Antibody Fv variants against the transcriptional regulator SinR

The starting antibody covered a highly charged surface of the HTH-type transcriptional regulator SinR from Myxococcota: an arginine-rich helix near the N terminus, the loop after it, and the end of a nearby helix. Every structure and every effect on binding described here came from computation rather than experiment.

Target sequence: MVSYEELGRRIRERRRSLGLSQESLAERAGVSKETIGRLEQAAGTPALETVDKVSLALGTNVSVLLAERTCEEVAVLVAELPEREQEIARVMLQALSEHVHAG

Starting antibody: VH: QVELVQSGAEVKKPGESLKISCKGSGYTFTNFHIGWVRQAPGKGLEWMGEILPKRDFIEYSPSFQGQVTISADKSISTAYLQWSSLKASDTAMYYCARNRLGSGAYLYWGQGTLVTVSS VL: DIALTQPASVSGSPGQSITISCTGTSSNTVFRGYVSWYQQHPGKAPKLMIYEVSKRPSGVSNRFSGSKSGNTASLTISGLQAEDEADYYCSSLSSDLSYWVFGGGTKLTVL

Predicted complex (target, then binder):
């Protein structure tokens, strides 16, 4: 489980990457702007239902939002590889993605 | 390779308008924020604001709200900082910077544009 | 809203460790995982050394580490080298997370 600070950062950065204000995210999620503010500031313990609503509004789900940030670690590892090995990593990840979604 | 190339140095008089540019290359321009940071001669860094070009989503520092305009032209991968009426106190180095993937911290920086405003 | 205070200067000898502090003027909530540190050599653009309190970008030496406690963030540089002589700025987000604030900067001198 990630910390509340990390959760807040993930919410803020995903919101920002979508070009949403806190108010716009709140409208999508069906919560108050103050609730989004508290989540991003890691102010208090959020209810799971609130995190679920916000996750859906961000185009993701609770499981992804609360998981350890493996995607960032993988991106860094790939970026540090030589160009040929970066292409190999891309092909491997694409195949894994296709496998997961074929189920 | 991510690269931010800024327009050249400017020498202006108080009251004149100015628009400086920051051209991004080596990445998908519209997917990242471009921020503007000021540094007056011999002074520290000051955050002015930033834009996410794909949504024209702009945030300003309270200190610069209404003092400058931040914009972008997606068709040429260029962000802009502009003044309608320069003051002598606008004399500074101006940097553009792009955020790190997944963070708001600025990983890539332009070379800076020196703006000198004097009578 | 927040202001970030850094010492005007610090110094150390080659091989030593030094720490640069960055103290907020408000409650501990100011440093909710949004602290960055930038290095700037004379005449050059800033370089990101630390983001999200303690994370290093690719290509930044592990001699640089960051931490926070209460309303103070710290940059620690171990094994000081001559090229570490530069200005260092901390930054953090405002209380409502809508804008960045920089500290006033610290000049590091390597003796």
């Amino acid at each position: 489980m990630v910390s509340y600070e990390e959760l807040g950062r993930r919410i803020r950065e995903r919101r920002r990457s979508l070009g949403l204000s806190q108010e716009s995210l709140a409208e999508r999620a069906g919560v108050s702007k103050e609730t989004i503010g508290r989540l991003e500031q890691a102010a208090g313990t959020p209810a799971l239902e609130t995190v679920d609503k916000v996750s859906l509004a961000l185009g993701t789900n609770v499981s992804v939002l609360l998981a350890e940030r493996t995607c960032e670690e993988v991106a860094v590892l790939v970026a540090e590889l030589p160009e040929r090995e970066q292409e190999i990593a891309r092909v491997m990840l694409q195949a894994l993605s296709e496998h997961v979604h074929a189920g | 390779q991510v690269e931010l190339v800024q327009s050249g140095a400017e020498v202006k008089k108080p009251g004149e308008s100015l628009k400086i540019s920051c051209k991004g290359s080596g990445y998908t321009f519209t997917n990242f924020h471009i921020g503007w940071v000021r540094q007056a001669p011999g002074k520290g860094l000051e955050w002015m604001g930033e834009i996410l070009p794909k949504r024209d989503f702009i945030e300003y520092s309270p200190s610069f709200q209404g003092q400058v305009t931040i914009s972008a032209d997606k068709s040429i991968s260029t962000a802009y900082l502009q003044w309608s009426s320069l003051k002598a106190s606008d004399t500074a180095m101006y940097y553009c910077a792009r955020n790190r993937l997944g963070s708001g911290a600025y990983l890539y920086w332009g070379q800076g544009t020196l703006v000198t405003v004097s009578s | 809203d927040i202001a970030l205070t850094q010492p005007a200067s610090v110094s150390g000898s080659p091989g030593q460790s030094i720490t640069i502090s960055c103290t907020g003027t408000s409650s501990n909530t100011v440093f909710r995982g949004y602290v960055s540190w930038y290095q700037q050599h004379p005449g050059k653009a800033p370089k990101l050394m630390i983001y999200e309190v303690s994370k290093r970008p690719s290509g930044v030496s592990n001699r640089f580490s960051g931490s926070k406690s209460g309303n103070t963030a710290s940059l620690t540089i171990s094994g000081l080298q001559a090229e570490d002589e530069a200005d260092y700025y901390c930054s953090s987000l405002s209380s409502d997370l809508s804008y960045w604030v920089f500290g006033g900067g610290t000049k590091l001198t390597v003796l």

Numbering ran sequentially along each chain and followed no antibody scheme. Binder residues are labelled heavy or light, and all others belong to the target. At the start, heavy H33 and heavy E50 met target R16, while the light chain lay across target R9, R12, E40 and Q41. Each trial was built on and compared with the parent sequence, meaning the best design up to that point.

1. For this binder, light R32->L/Y34->N/L97->W was predicted to hinder binding severely. In the parent sequence, light R32 had hydrogen-bonded to the target backbone at Q41 and A42, and light Y34 had done so at G8, R9 and E40. Light L97 had rested against R12, E40 and Q41. The variant could not be placed reliably on the target. Lost hydrogen bonds or crowding by tryptophan were plausible causes, but no single swap could be blamed, and all were dropped.

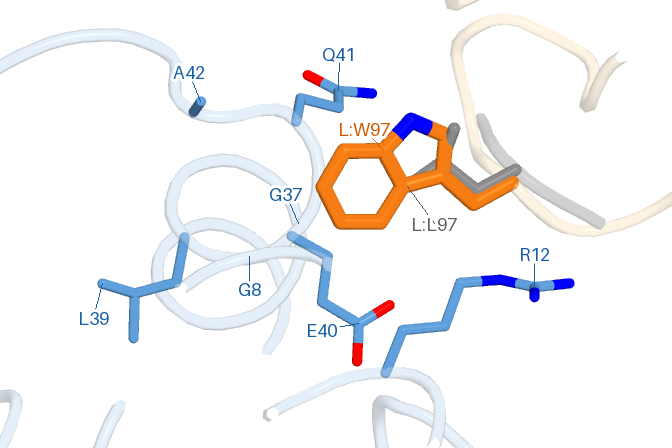
Light L97->W, laid onto the earlier design's pose near target R12, E40 and Q41, with the old side chain gray, the new one orange and target residues blue. In every panel, a dashed line is a polar contact in that particular model; some don't hold up in repeat predictions, and the text doesn't count them.

2. With heavy R55->K installed, the antibody was modelled as a superior binder. In CDR-H2, the arginine had hydrogen-bonded to the backbone of target L18 and lain against G19, but it also sat near the positive charge of target R28. Lysine kept the G19 contact and gave up both the hydrogen bond and the close approach to R28. Relief of repulsion probably outweighed the lost bond. The swap was carried forward.

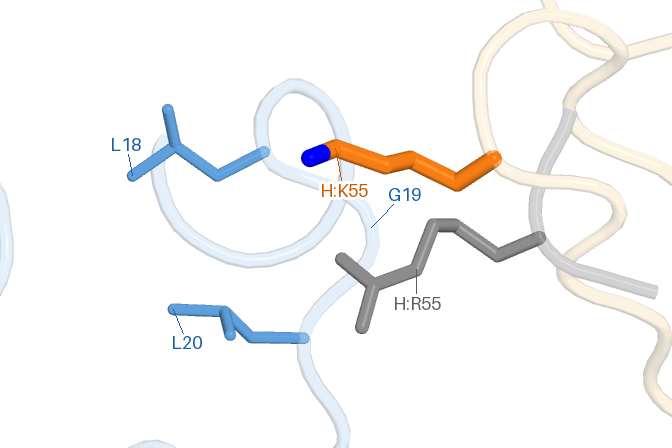
Heavy R55->K beside target L18, G19 and L20.

3. Against the target, the heavy T28->M/H33->W/N99->D form was predicted to perform better than the parent sequence. Heavy T28 in CDR-H1 had made no lasting contact, whereas methionine lay along target E80, L81 and P82, with a main-chain hydrogen bond to E80. Heavy W33 stayed against R16, as the histidine had, and hydrogen-bonded to its backbone. In CDR-H3, heavy D99 turned a glancing contact with R16 into a salt bridge. Nearby, the backbones of heavy G102 and heavy S103 gained hydrogen bonds to R16 and R12, respectively. Both the wider footprint and the fuller enclosure of R16 may have helped, and the swaps were kept together.

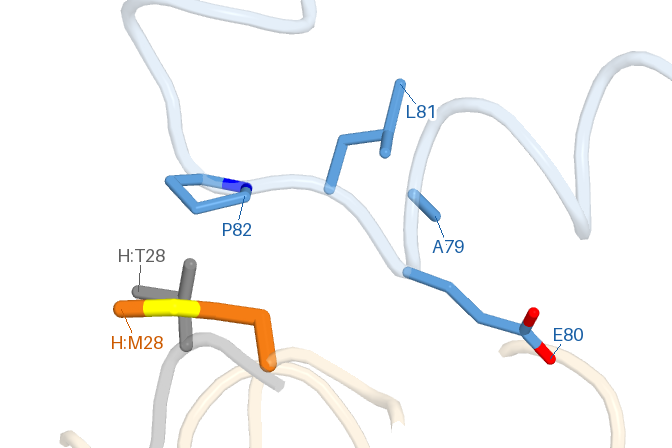
Heavy T28->M with target A79, E80, L81 and P82.

4. I called heavy G102->R/light G33->N a loser by a wide margin in predicted binding. Both glycines had hydrogen-bonded through their backbones, heavy G102 to target R16 and light G33 to R9. No dependable model of the new complex emerged. Side chains may have obstructed these close approaches, and the arginine would also have brought positive charge toward R16. Neither swap was retained.

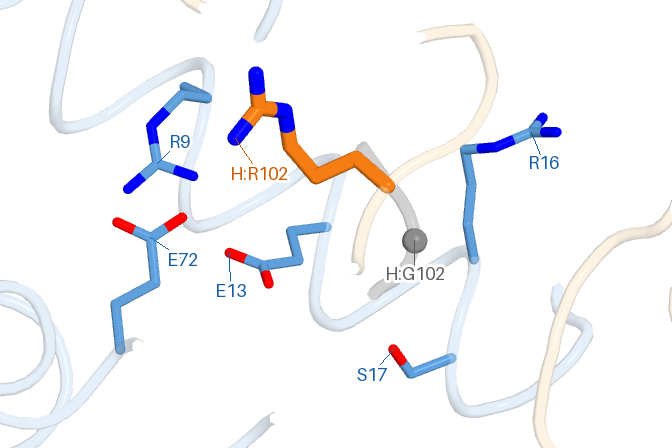
Heavy G102->R near target E13, R16 and S17.

5. Heavy R100->N/heavy L101->Y/light R32->S hindered this binder's computed binding. Heavy R100 had formed salt bridges with target E72 and E73, while asparagine kept only the packing against V76. Heavy Y101 covered A75 and V76 as leucine had, and light S32 merely grazed Q41, where arginine had packed. The backbone bonds from heavy G102 and heavy S103 also disappeared. Removing a positive charge from an acidic patch was a likely cost, though it was not tested alone. The parent sequence stood.

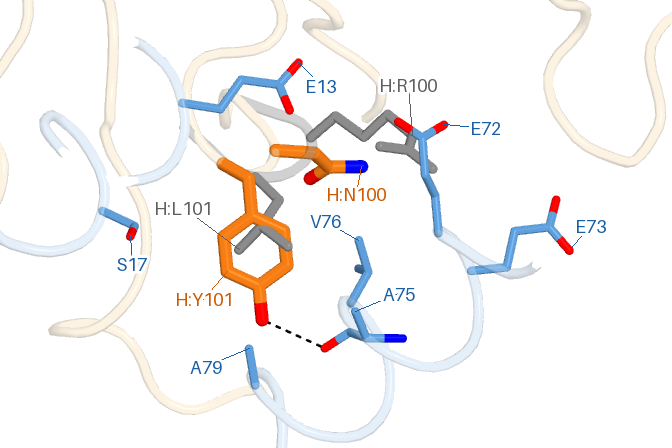
Heavy R100->N/L101->Y with target E72, E73, A75 and V76.

6. With light G33->N installed alone, the antibody was expected to be an inferior binder. The glycine's backbone bond to target R9 gave way to faint contacts with S3, E5, E6 and R9. Light Y34 lost its bond to G8 and light K55 its salt bridge to E6, and gains elsewhere evidently did not compensate. The swap was discarded. Its penalty was smaller than that of trial 4, suggesting that heavy G102->R had added to the earlier loss.

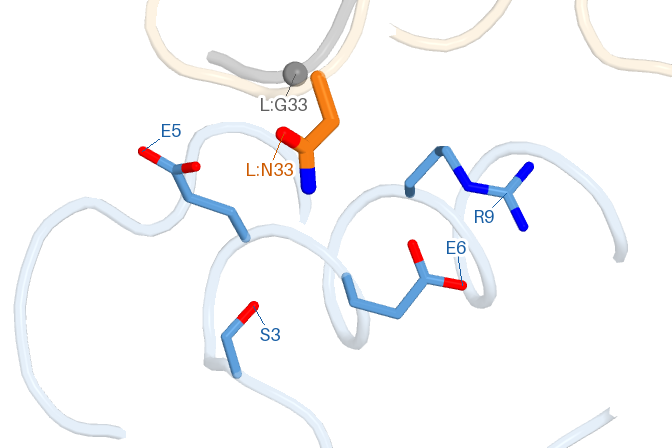
Light G33->N beside target S3, E5, E6 and R9.

7. The heavy W33->D/G104->Q form performed far worse than the parent sequence in the prediction. Heavy W33 had lain against target R16 and bonded to its backbone, while heavy G104 had only brushed that residue. An aspartate might have seemed a natural partner for arginine, but it offered neither the broad face of tryptophan nor its hydrogen-bond donor. With no trustworthy placement of the variant, that explanation remained tentative. Both swaps were dropped.

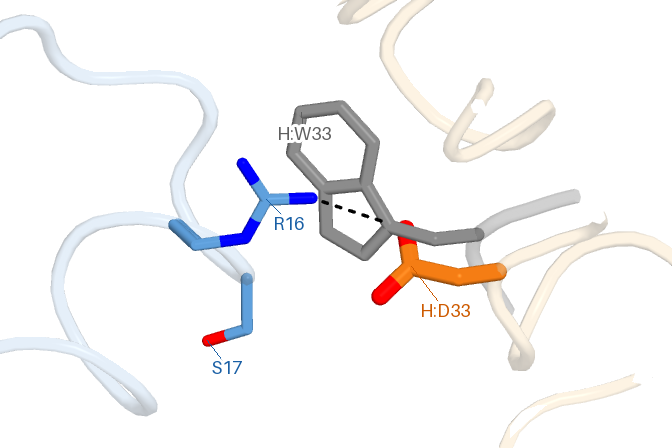
Heavy W33->D near target R16 and S17.

8. I judged heavy W33->F a predicted loser for binding the target. Phenylalanine still packed against target R16 but lacked the indole NH needed to bond to its backbone. This single swap suggested that an aromatic ring supplied only part of what the position needed. Tryptophan stayed.

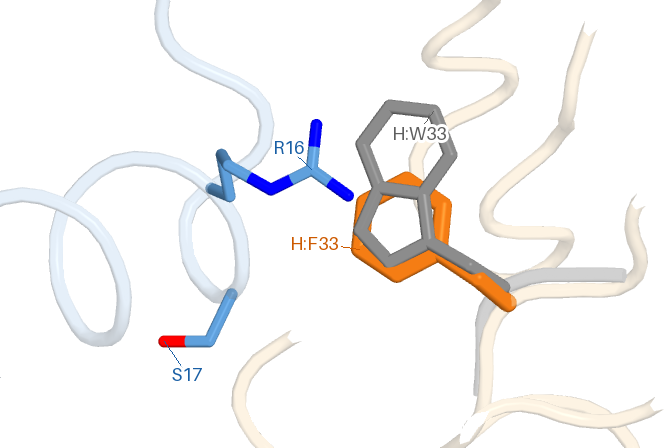
Heavy W33->F with target R16 and S17.

9. For this binder, heavy G102->L was computed to hinder binding greatly. Leucine found a contact with target E13, but the glycine's backbone bond to R16 was lost. So were the heavy W33 hydrogen bond and heavy D99 salt bridge to R16, along with the heavy K54 bond to S17. A bulky side chain here apparently disrupted the arrangement around R16, and glycine was kept.

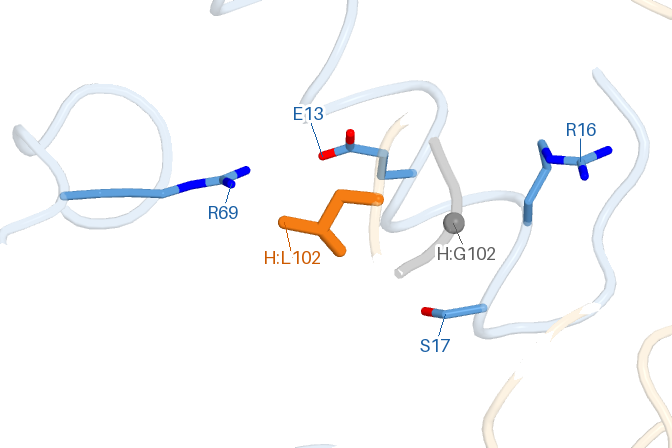
Heavy G102->L among target E13, R16, S17 and R69.

10. With heavy D99->E installed, the model indicated an inferior binder. Glutamate preserved the salt bridge to target R16, so the local contact did not explain the result. Elsewhere some packing was gained, but heavy S103 lost its bond to R12 and light Y34 its bond to G8. The longer side chain may have nudged the fit. Aspartate remained.

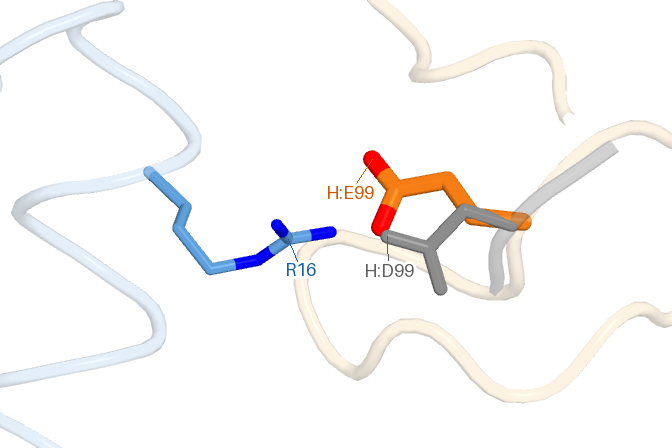
Heavy D99->E beside target R16.

11. Against the target, the heavy S103->A/heavy G104->A/light S58->G form was predicted to do worse than the parent sequence. Heavy A103 touched target E13 in place of the serine's backbone bond to R12, and heavy A104 only skimmed R12. Light G58 lost the backbone bond that serine had made to E73, and heavy G102 lost its bond to R16. These missing hydrogen bonds seemed to outweigh the gains, which included a salt bridge from heavy E59 to R16. None of the swaps was kept.

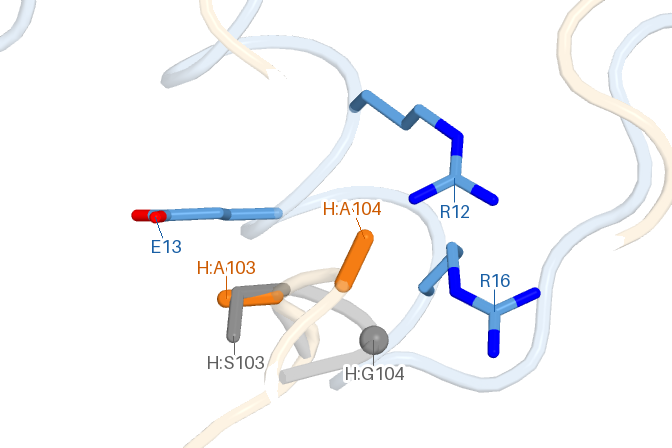
Heavy S103->A/G104->A with target R12, E13 and R16.

12. I counted heavy L52->G a severe loser for modelled binding. This CDR-H2 leucine had made only light contact with target R16 through G19, and glycine made none that lasted. That small direct loss did not account for so large an effect. Because contacts changed in all the heavy-chain CDRs, the leucine may have been supporting the surrounding loops. It was left in place.

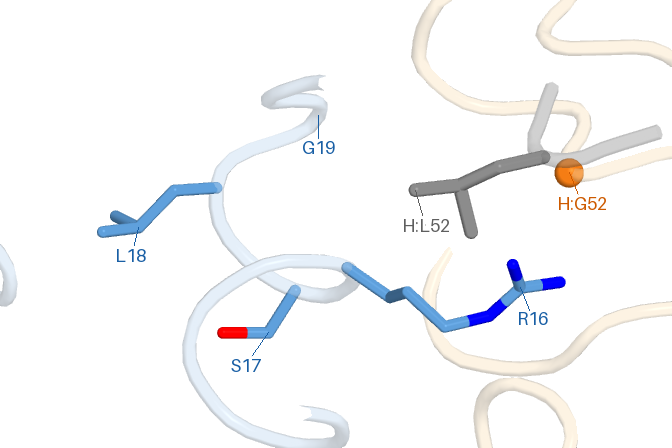
Heavy L52->G near target R16, S17, L18 and G19.

13. Light R32->H was predicted to be binding-neutral for this binder. Histidine packed against target Q41 as arginine had, and added a hydrogen bond to its backbone without evident benefit. The position apparently did not require arginine's length or full positive charge. The parent sequence was unchanged.

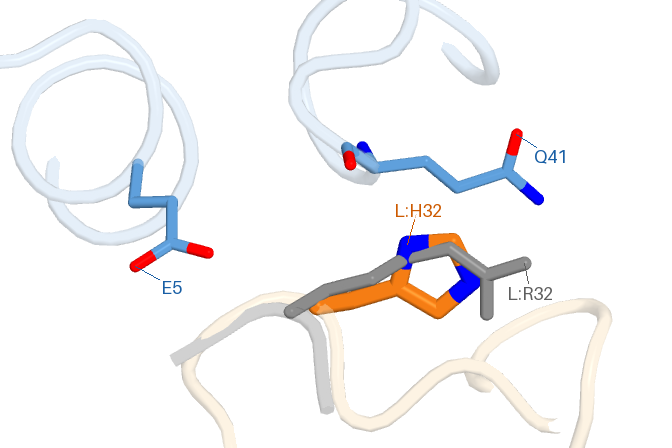
Light R32->H with target E5 and Q41.

14. With heavy F57->Y/heavy R98->G/light Y51->H installed, the antibody was computed to be a greatly inferior binder. Heavy Y57 lay against target R16 and G19, where phenylalanine had covered G19 and S21. Heavy G98 lost the arginine's salt bridge and packing with E80, and light H51, in the framework, lost the tyrosine's hydrogen bond to E72. The antibody shifted on the target, and heavy M28 and heavy N31 lost their bonds to the backbone at E80 and A79. A loosened hold on this acidic region was a plausible cause. All the swaps were dropped.

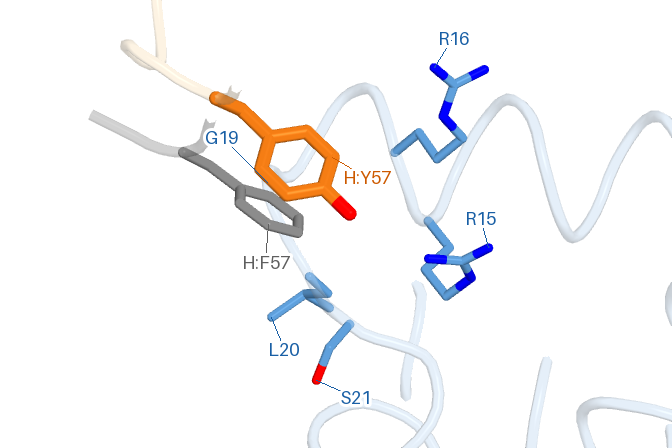
Heavy F57->Y beside target R16, G19, L20 and S21.

15. The heavy R98->H form fared far worse than the parent sequence in predicted binding. Arginine had both packed against target E80 and paired with its charge, and the variant could not be positioned with any certainty. Shorter and mostly uncharged, histidine probably could not sustain that salt bridge. The same exchange had been tolerated at light R32, where no salt bridge was at stake. Heavy R98 stayed.

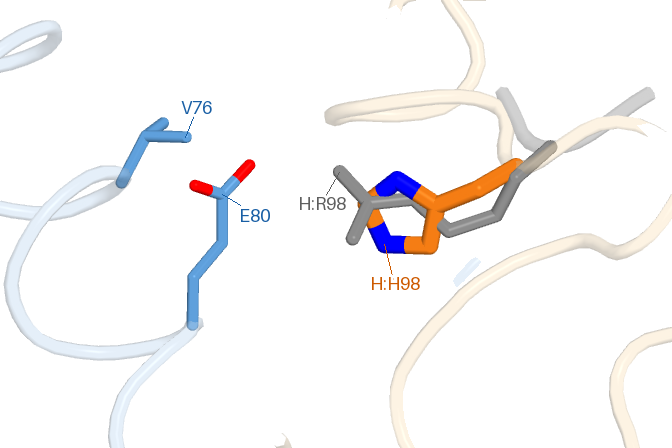
Heavy R98->H near target V76 and E80.

16. I called heavy G104->D/light E52->W a predicted winner for binding the target. Where glycine had hardly reached target R16, heavy D104 packed against R12 and R16 and formed salt bridges with both. Light E52 in CDR-L2 had paired with R9, but at the price of sitting near the negative charges of E6, E13 and E72. Tryptophan removed that conflict and spread across E6, R9 and E13. Heavy R100 gained a salt bridge to E13, and heavy S103 traded its bond to R12 for one to E13. Better charge matching at either site could have explained the gain, and both swaps were carried forward.

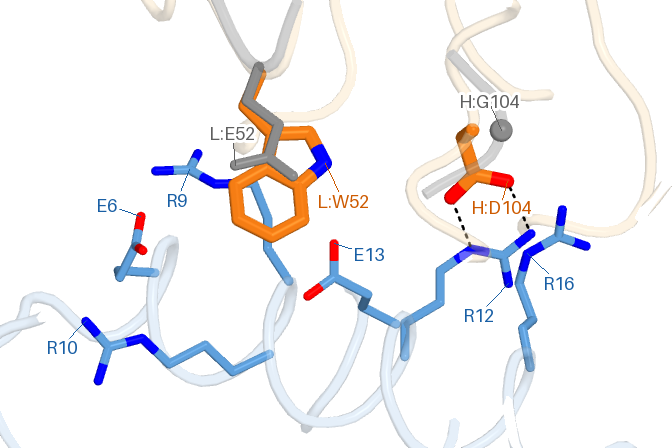
Heavy G104->D/light E52->W with target E6, R9, R12, E13 and R16.

17. For this binder, heavy R98->H/L101->V/G102->Y was expected to hinder binding sharply. Heavy H98 no longer held target E80. Heavy V101 scarcely reached E13, whereas leucine had covered E13, A75 and V76. Heavy Y102 leaned on E13 and S17 in place of the glycine's backbone bond to R16. Heavy Y27 and heavy M28 also lost contacts with E80. The result agreed with trials 9 and 15, leaving the valine's share unknown, and the variant was set aside.

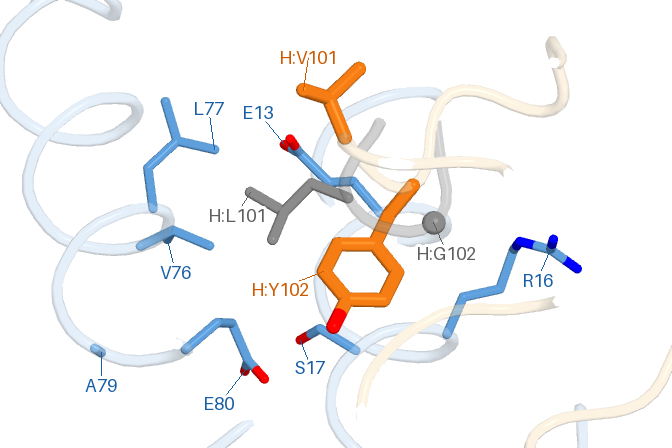
Heavy L101->V/G102->Y among target E13, R16, S17 and V76.

18. With heavy Y27->F installed, the antibody was modelled as an equivalent binder. Either ring packed against target E80, so the tyrosine hydroxyl appeared dispensable. The parent sequence was retained.

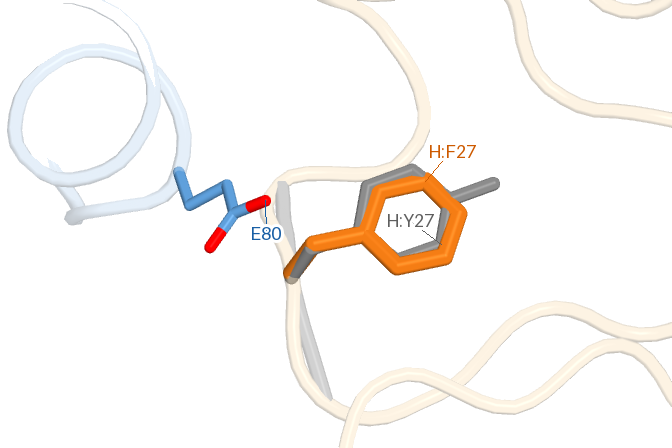
Heavy Y27->F beside target E80.

The best design overall came from trial 16 and carried heavy T28->M/H33->W/R55->K/N99->D/G104->D with light E52->W. Its interface was modelled with confidence, and its predicted binding was far better than that of the starting antibody.

Final antibody: VH: QVELVQSGAEVKKPGESLKISCKGSGYMFTNFWIGWVRQAPGKGLEWMGEILPKKDFIEYSPSFQGQVTISADKSISTAYLQWSSLKASDTAMYYCARDRLGSDAYLYWGQGTLVTVSS VL: DIALTQPASVSGSPGQSITISCTGTSSNTVFRGYVSWYQQHPGKAPKLMIYWVSKRPSGVSNRFSGSKSGNTASLTISGLQAEDEADYYCSSLSSDLSYWVFGGGTKLTVL

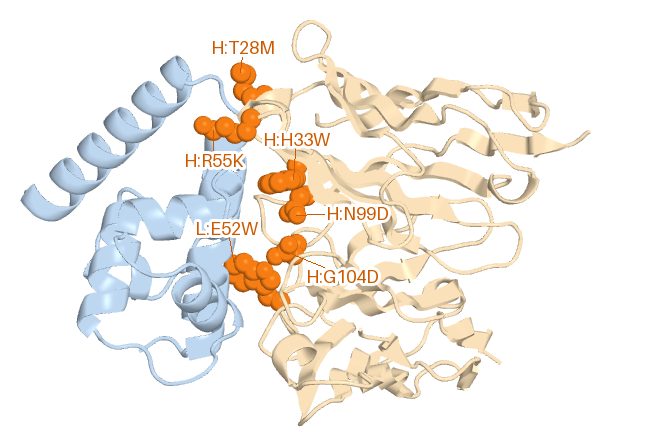
The whole final complex, with the target pale blue, the binder pale orange and the side chains that differ from the start shown as orange spheres.

The predictions favored a binder that surrounded target R16. Heavy E50, heavy D99 and heavy D104 supplied negative charge, with the last also reaching R12, and aspartate was preferred to glutamate at heavy 99. Tryptophan at heavy 33 combined packing with a hydrogen bond, while glycine at heavy 102 and light 33 appeared to let the backbone approach R16 and R9. Light Y34 and light L97 covered the surface around R12 and E40, though neither was varied alone.

Along target E72 through P82, the favored design used arginine at heavy 98 to pair with E80, another arginine at heavy 100 between E13 and E72, and nonpolar packing from heavy M28 and heavy L101. On the mixed charges of E6, R9 and E13, it placed a large neutral ring at light 52. Of these, only heavy R98 was tested by itself. Histidine at light 32 and phenylalanine at heavy 27 were tolerated.

The predictions argued against adding bulk at heavy 102 or light 33, removing the leucine side chain at heavy 52, and giving up the charge at heavy 98. They also favored keeping like charges apart, as at heavy 55 and light 52, even when that cost a hydrogen bond or a salt bridge.